A nanobody against an ASCH domain surface

A protein surface that mixes positive charges, exposed backbone and nonpolar side chains poses a problem of exchange: polar groups stripped of water need new partners, while nonpolar groups need a close fit. An ASCH domain-containing protein from Bacillales offered such a surface to a nanobody. All structures and binding outcomes described here were computed, and none was measured.

Target sequence: MEHSMGLYEAPFNSMKARHKTVEVRLNDPKRRKIDIGDTIRFTKLPEDGETLTVEVTALRTYPTFKDMYRDIPAKDMDADNRTIEAMVESTYEIYTQQQEIEWGTLAIEIRLLK

Starting nanobody: QVQLVESGGGLVQAGGSLRLSCAASGSIDSLLMMGWYRQAPGKERELVAAILLDLNRTYYADSVKGRFTISRDNAKNTVYLQMNSLKPEDTAVYYCAALHEPTNEYYWGQGTQVTVSS

The two are predicted to dock like this:
Amino acid sequence: MEHSMGLYEAPFNSMKARHKTVEVRLNDPKRRKIDIGDTIRFTKLPEDGETLTVEVTALRTYPTFKDMYRDIPAKDMDADNRTIEAMVESTYEIYTQQQEIEWGTLAIEIRLLK
Amino acid sequence: QVQLVESGGGLVQAGGSLRLSCAASGSIDSLLMMGWYRQAPGKERELVAAILLDLNRTYYADSVKGRFTISRDNAKNTVYLQMNSLKPEDTAVYYCAALHEPTNEYYWGQGTQVTVSS
Repeated sequence: MEHSMGLYEAPFNSMKARHKTVEVRLNDPKRRKIDIGDTIRFTKLPEDGETLTVEVTALRTYPTFKDMYRDIPAKDMDADNRTIEAMVESTYEIYTQQQEIEWGTLAIEIRLLK
Repeated sequence: QVQLVESGGGLVQAGGSLRLSCAASGSIDSLLMMGWYRQAPGKERELVAAILLDLNRTYYADSVKGRFTISRDNAKNTVYLQMNSLKPEDTAVYYCAALHEPTNEYYWGQGTQVTVSS
């Protein structure tokens, strides 16, 4: 099954360059439809509209982003030079702790197809 | 299909404020982005501000940062652009836009004229 998701310019370019191999999201209802072996078409935002397609190779859930960042190598998220605390702070600029509690978190391991 | 209806444009003196509204209807549960573009005579259409729905983030063009605020009322499926400290350079037709996730297609409103007098 193919899914469609947005991706901001910097992480999009990192994934295109094959540096970023793990995408991080809330485990909300839309993400819970993803299965291993599915494909995701990412659209580069806010402009451009360029797309790339990946295959989902693994799905890992965590109660919190902190738990995730303690388990998944920062290099796979193209964040090798950042502390876990800095990554968590940046994540809470995007997601609220209430959303984290409600849905939990999802790490999506991917392989670039085109 | 996504339908977008803008309102709130008009004539205002420099330094004034306007609030644009864009009501969305149709297949709106699957949008990647909603935002505002503008086009002045003889210029290309440019992205002014956007809510990146799937990414839970907002975007602002450098020319409007600190003056314009985009927001969304999820209950009414309406996006707003609060425009403060308006300048004559902000004079343009403002278009609401939505990027439909399944088709990767843009949908556009009819446009609303904003005129800022000096």

Residues are numbered sequentially along each chain, without an antibody scheme. In each round a script made substitutions in the template, meaning the best design so far. Substituted residues always belong to the binder.

The first round made Y106→R in CDR3, where tyrosine grazed target P46. The variant brought no predicted gain or loss and was set aside. Arginine brushed target P46 and E47 but formed no salt bridge, which probably left its charge with little to contribute.

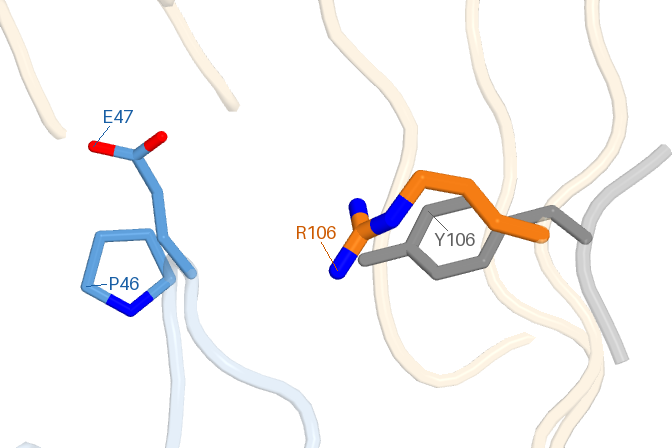
Y106→R beside target P46 and E47, with the old side chain gray, the new one orange and target residues blue. Each close-up shows one of several predicted models, with close polar atoms joined by dashes; the text goes by what most predictions agree on, which may be fewer bonds.

Next came N56→F + R57→W + N104→H. In CDR2, N56 hydrogen-bonded to the backbone of target I94 and R57 rested against that residue; in CDR3, N104 hydrogen-bonded to target T43. Predicted binding trailed the template's by far, and no reliable pose emerged. Phenylalanine cannot replace the amide's hydrogen bond, and adjacent rings may have crowded the loop, but the effects could not be separated.

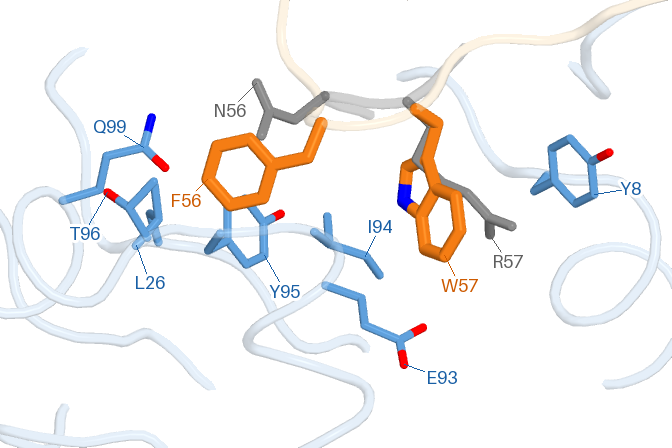
N56→F + R57→W laid onto the template's pose, near target Y8, I94, Y95 and Q99.

R57→Y then changed only the side chain lying against target I94. The result was a large loss of predicted affinity, with no trustworthy placement of the binder. A rigid ring perhaps could not fit where flexible arginine had bent into place.

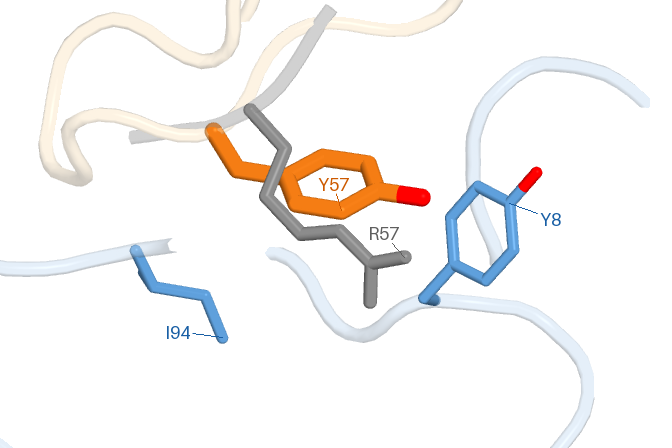
R57→Y near target Y8 and I94.

M33→I altered a CDR1 residue in contact with target P46. Under this substitution the modelled interface became much weaker and the pose uncertain. Isoleucine is also nonpolar, but it branches next to the backbone and has less reach, so shape was the likely difficulty.

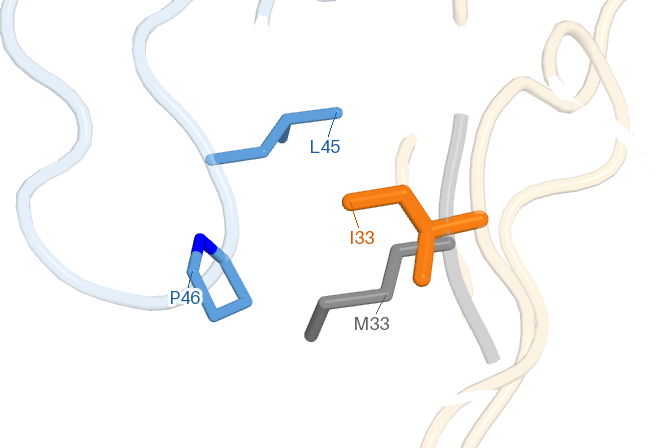
M33→I near target L45 and P46.

E101→Q + N104→D moved a negative charge along CDR3. E101 had formed a salt bridge with target K30, lain against S4 and made backbone hydrogen bonds to S4 and R41, while N104 bonded to target T43. With both substitutions, predicted affinity fell sharply. Q101 kept only the packing on target S4. D104 paired with target R41, and binder D54 added contacts with target M5 and R25, but these apparently could not repay the lost polar interactions.

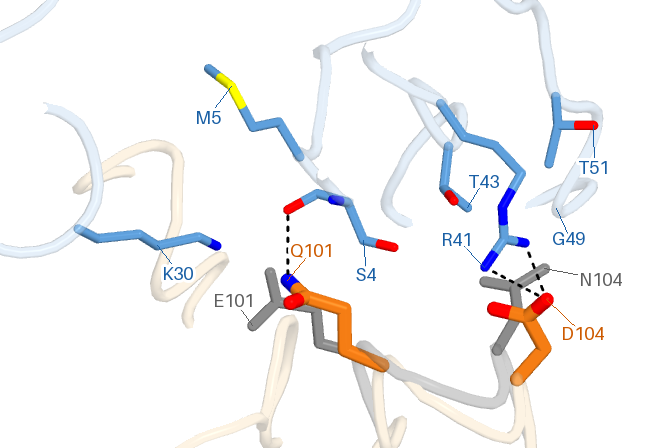
E101→Q + N104→D near target S4, K30, R41 and T43.

L32→H + Y59→S replaced a CDR1 leucine touching target M5 and a CDR2 tyrosine touching target P46. The variant was dropped, being predicted to bind far worse and lacking a dependable pose. Histidine is more polar than leucine and serine far smaller than tyrosine, so either could have spoiled a nonpolar contact.

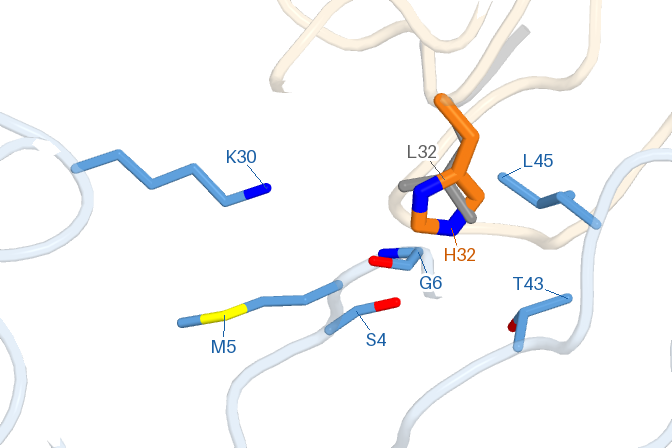
L32→H near target M5, T43 and L45.

In S30→R + M34→I + N104→G, the two CDR1 residues had no persistent target contact, and N104 had its bond to target T43. Predicted binding resembled that of the template, which was retained. None of the new residues engaged the target steadily, and binder E101 lost its backbone bond to target R41. The bond to T43 therefore seemed dispensable, at least in this combination.

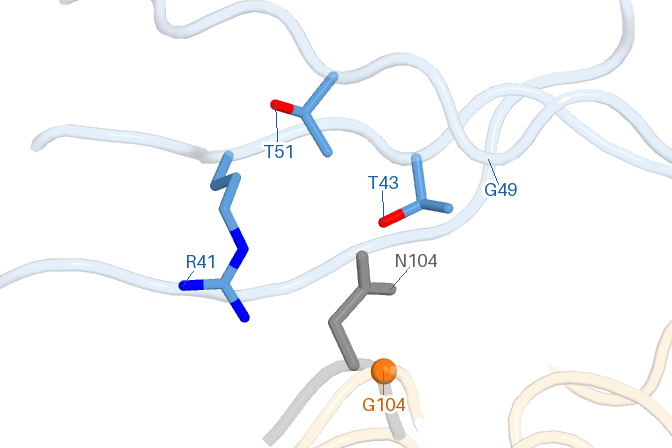
N104→G near target R41, T43, G49 and T51.

The next round made D54→F + Y59→F + N104→Q. D54, in CDR2, formed salt bridges with target R25, K30 and R31 and a hydrogen bond to the backbone of G6; Y59 and N104 met target P46 and T43, respectively. A large loss of affinity was predicted, and the complex could not be modelled with confidence. Putting an uncharged ring among the target's cations was the most plausible cause, although it was not tested alone.

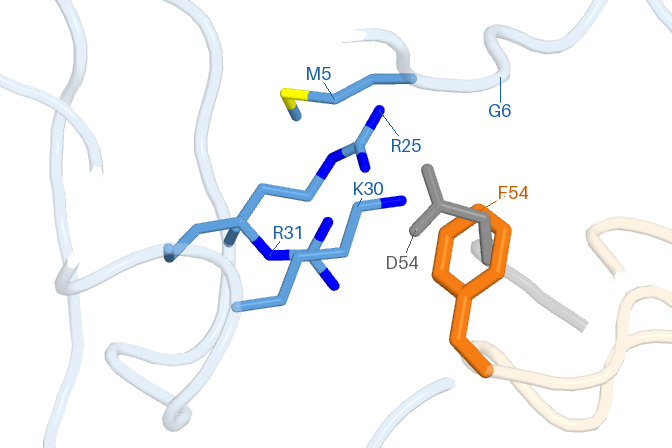
D54→F laid onto the template's pose, near target G6, R25, K30 and R31.

D54→N + L55→T + N104→E changed the same aspartate, the neighboring leucine that lay across target G6, L7, Y8 and L45, and the partner of target T43. The computed interface became far weaker, with no credible pose. Asparagine keeps aspartate's shape without its charge, and threonine covers less surface than leucine; either deficit may have mattered.

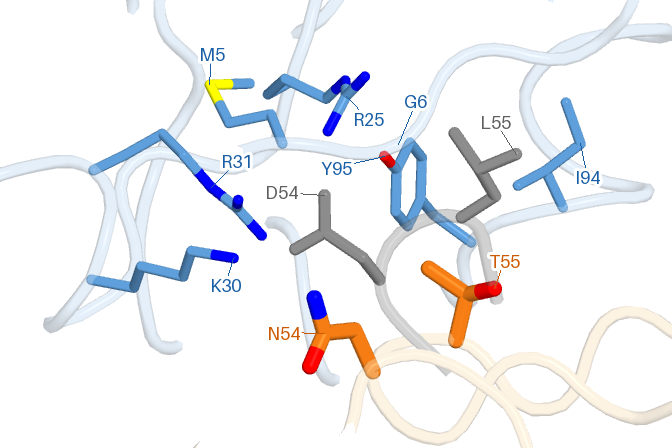
D54→N + L55→T laid onto the template's pose, near target G6, R25, K30 and R31.

M33→Q + N104→L + E105→R followed. M33 touched target P46, N104 bonded to target T43, and E105 in CDR3 had no lasting contact. When the binder carried these substitutions, its predicted affinity rose, and the variant became the template. Q33 stayed against target P46 and added a hydrogen bond to its backbone, L104 packed against T43, and R105 remained free. Elsewhere, binder Y106 bonded to the target P46 backbone, E101 gained a bond to target S4 and D54 reached target M5, while L55 left target L45. Glutamine, unlike isoleucine, preserves methionine's unbranched stem and adds a polar tip. That may have helped, but the credit belonged to the set.

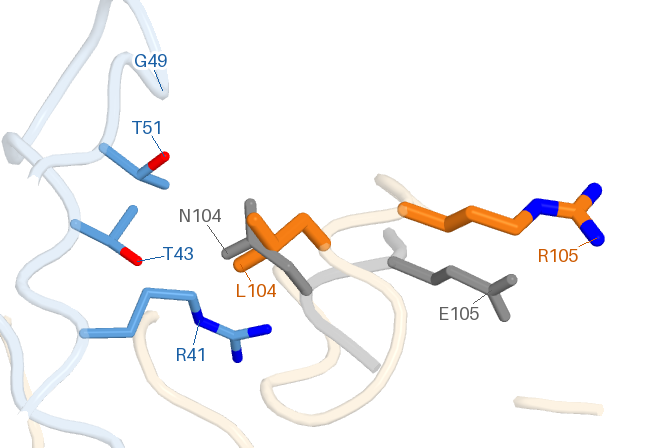
N104→L + E105→R near target R41, T43, G49 and T51.

D54→N + P102→I altered the aspartate paired with target R25, K30 and R31, along with a CDR3 proline that skimmed target R41. This variant was discarded: predicted binding was far worse and the pose unresolved. The recurring loss with asparagine pointed to the missing charge, though replacing proline could also have disturbed the loop.

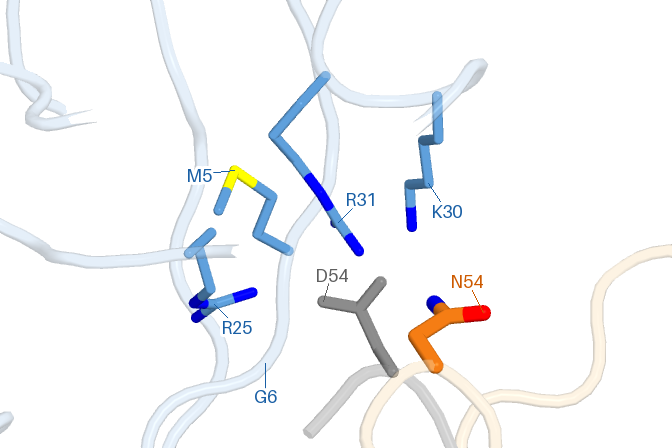
D54→N laid onto the template's pose, near target G6, R25, K30 and R31.

P102→K + Y106→W replaced that proline and the tyrosine now bonded to the target P46 backbone. Predicted binding surpassed the template's, and both substitutions were carried forward. K102 made a backbone hydrogen bond to target R41, whereas W106 only grazed P46. Binder L32 settled against target M5, and E101 bonded to target S4 through backbone in place of its earlier hydrogen bond. Removing proline frees a backbone NH and loosens the chain, which may have improved the fit, but neither substitution was isolated.

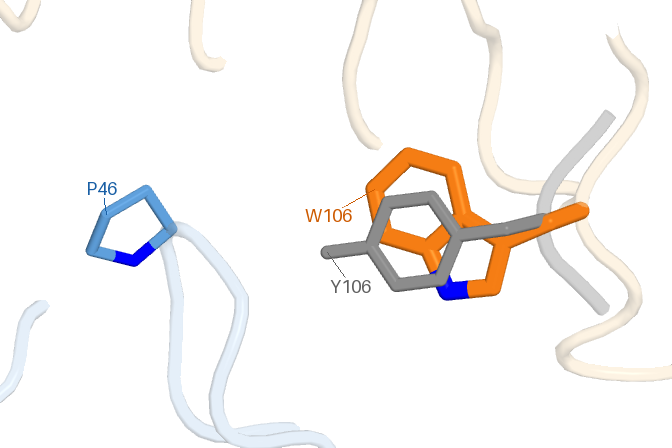
Y106→W beside target P46.

D54→L + L55→W again changed the aspartate facing the basic cluster, together with the leucine on target G6, L7 and Y8. Predicted affinity suffered a large loss, and no convincing pose was found. Leucine cannot form salt bridges, and tryptophan may have been too bulky so close to the target's backbone.

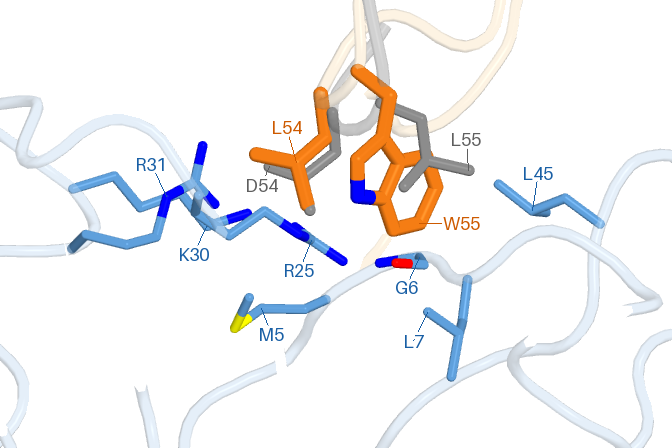
D54→L + L55→W laid onto the template's pose, near target G6, L7, R25, K30 and R31.

R57→S shortened the side chain resting on target I94. Under this substitution the modelled interface became stronger, and the variant took over as template. Serine packed against target Y8 and hydrogen-bonded to it, and binder D54 gained a backbone bond to target R25. Binder L32 and L104 lost contact with target T43, as did L52 with target L45. Since tyrosine alone, and tryptophan in combination, had fared poorly here, a small polar residue probably let CDR2 seat more comfortably.

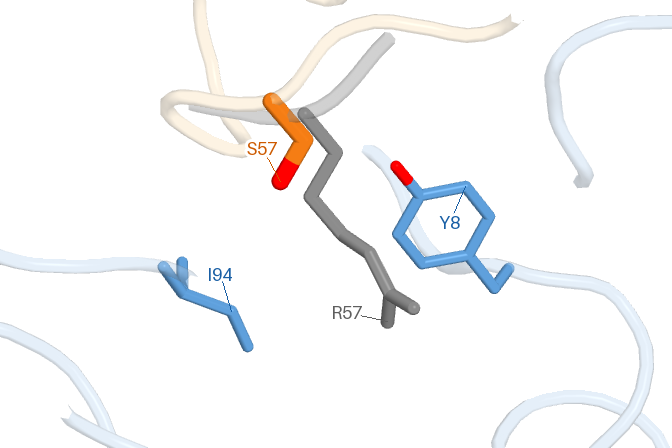
R57→S near target Y8 and I94.

I28→V + S30→R + H100→D changed two CDR1 residues and one in CDR3, none in steady contact with the target. With these substitutions, predicted affinity held about level, and the template stayed. The replacements also made no lasting contacts, presumably leaving the new charges in solvent.

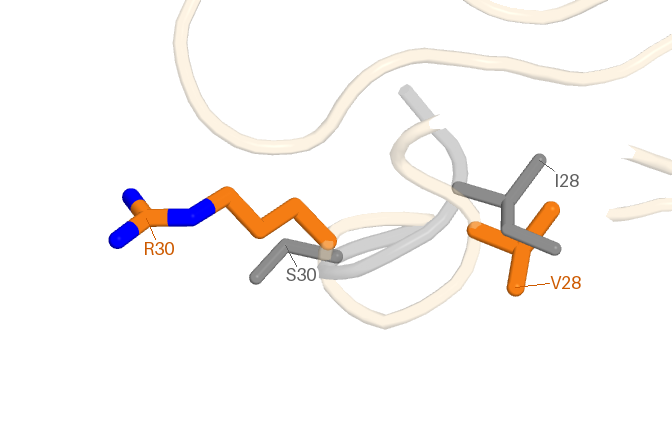
I28→V + S30→R, with no target residue close enough to be drawn.

L52→F + L104→Y enlarged a CDR2 leucine lying on target Y8 and P46 and the CDR3 leucine now against target R41. The variant was dropped, with much poorer predicted binding and no secure pose. One or both rings may have exceeded the space available.

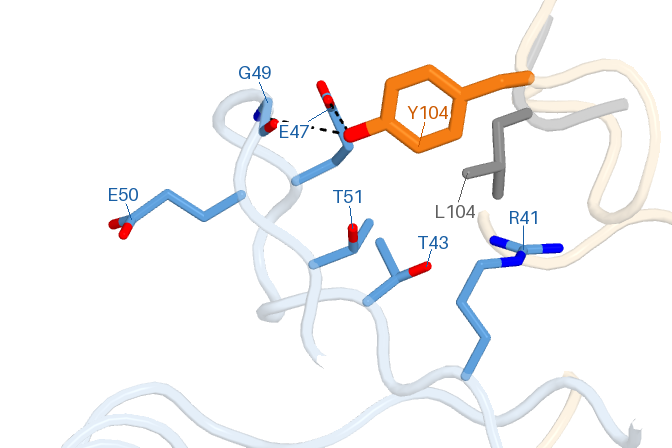
L104→Y near target R41, T43, E47 and T51.

The best design was thus the one reached with R57→S, which also carried M33→Q + P102→K + N104→L + E105→R + Y106→W. It was predicted to bind far better than the starting nanobody, through a confidently modelled interface.

Final nanobody: QVQLVESGGGLVQAGGSLRLSCAASGSIDSLLQMGWYRQAPGKERELVAAILLDLNSTYYADSVKGRFTISRDNAKNTVYLQMNSLKPEDTAVYYCAALHEKTLRWYWGQGTQVTVSS

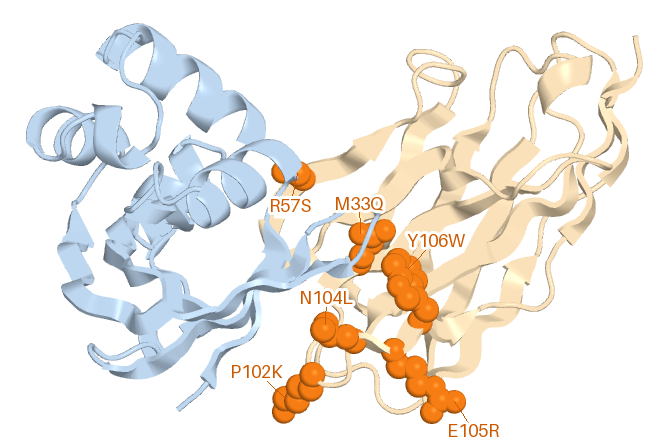
The final complex, with the target pale blue, the binder pale orange and side chains differing from the start as orange spheres.

The predictions favored a binder with aspartate at 54, facing target R25, K30 and R31, and glutamate at 101, paired with target K30. Every variant lacking either charge fared much worse, although each carried other substitutions. Around these charges, the favored design kept leucines at 32, 47, 52 and 55 and tyrosine at 59, covering target M5 through Y8 and L45 through E47.

Its remaining contacts were largely polar: unbranched glutamine at 33 for the target P46 backbone, asparagine at 56 for target I94 and Q99, small serine at 57 for target Y8, and a backbone bond from lysine at 102 to target R41, against which leucine at 104 also packed. The predictions argued against isoleucine at 33 and an aromatic ring at 57 and, less directly, against neutralizing the acids or adding bulk at 52, 55 and 56. Substitutions at 28, 30, 34 and 100, which lacked steady target contacts, offered no evident benefit.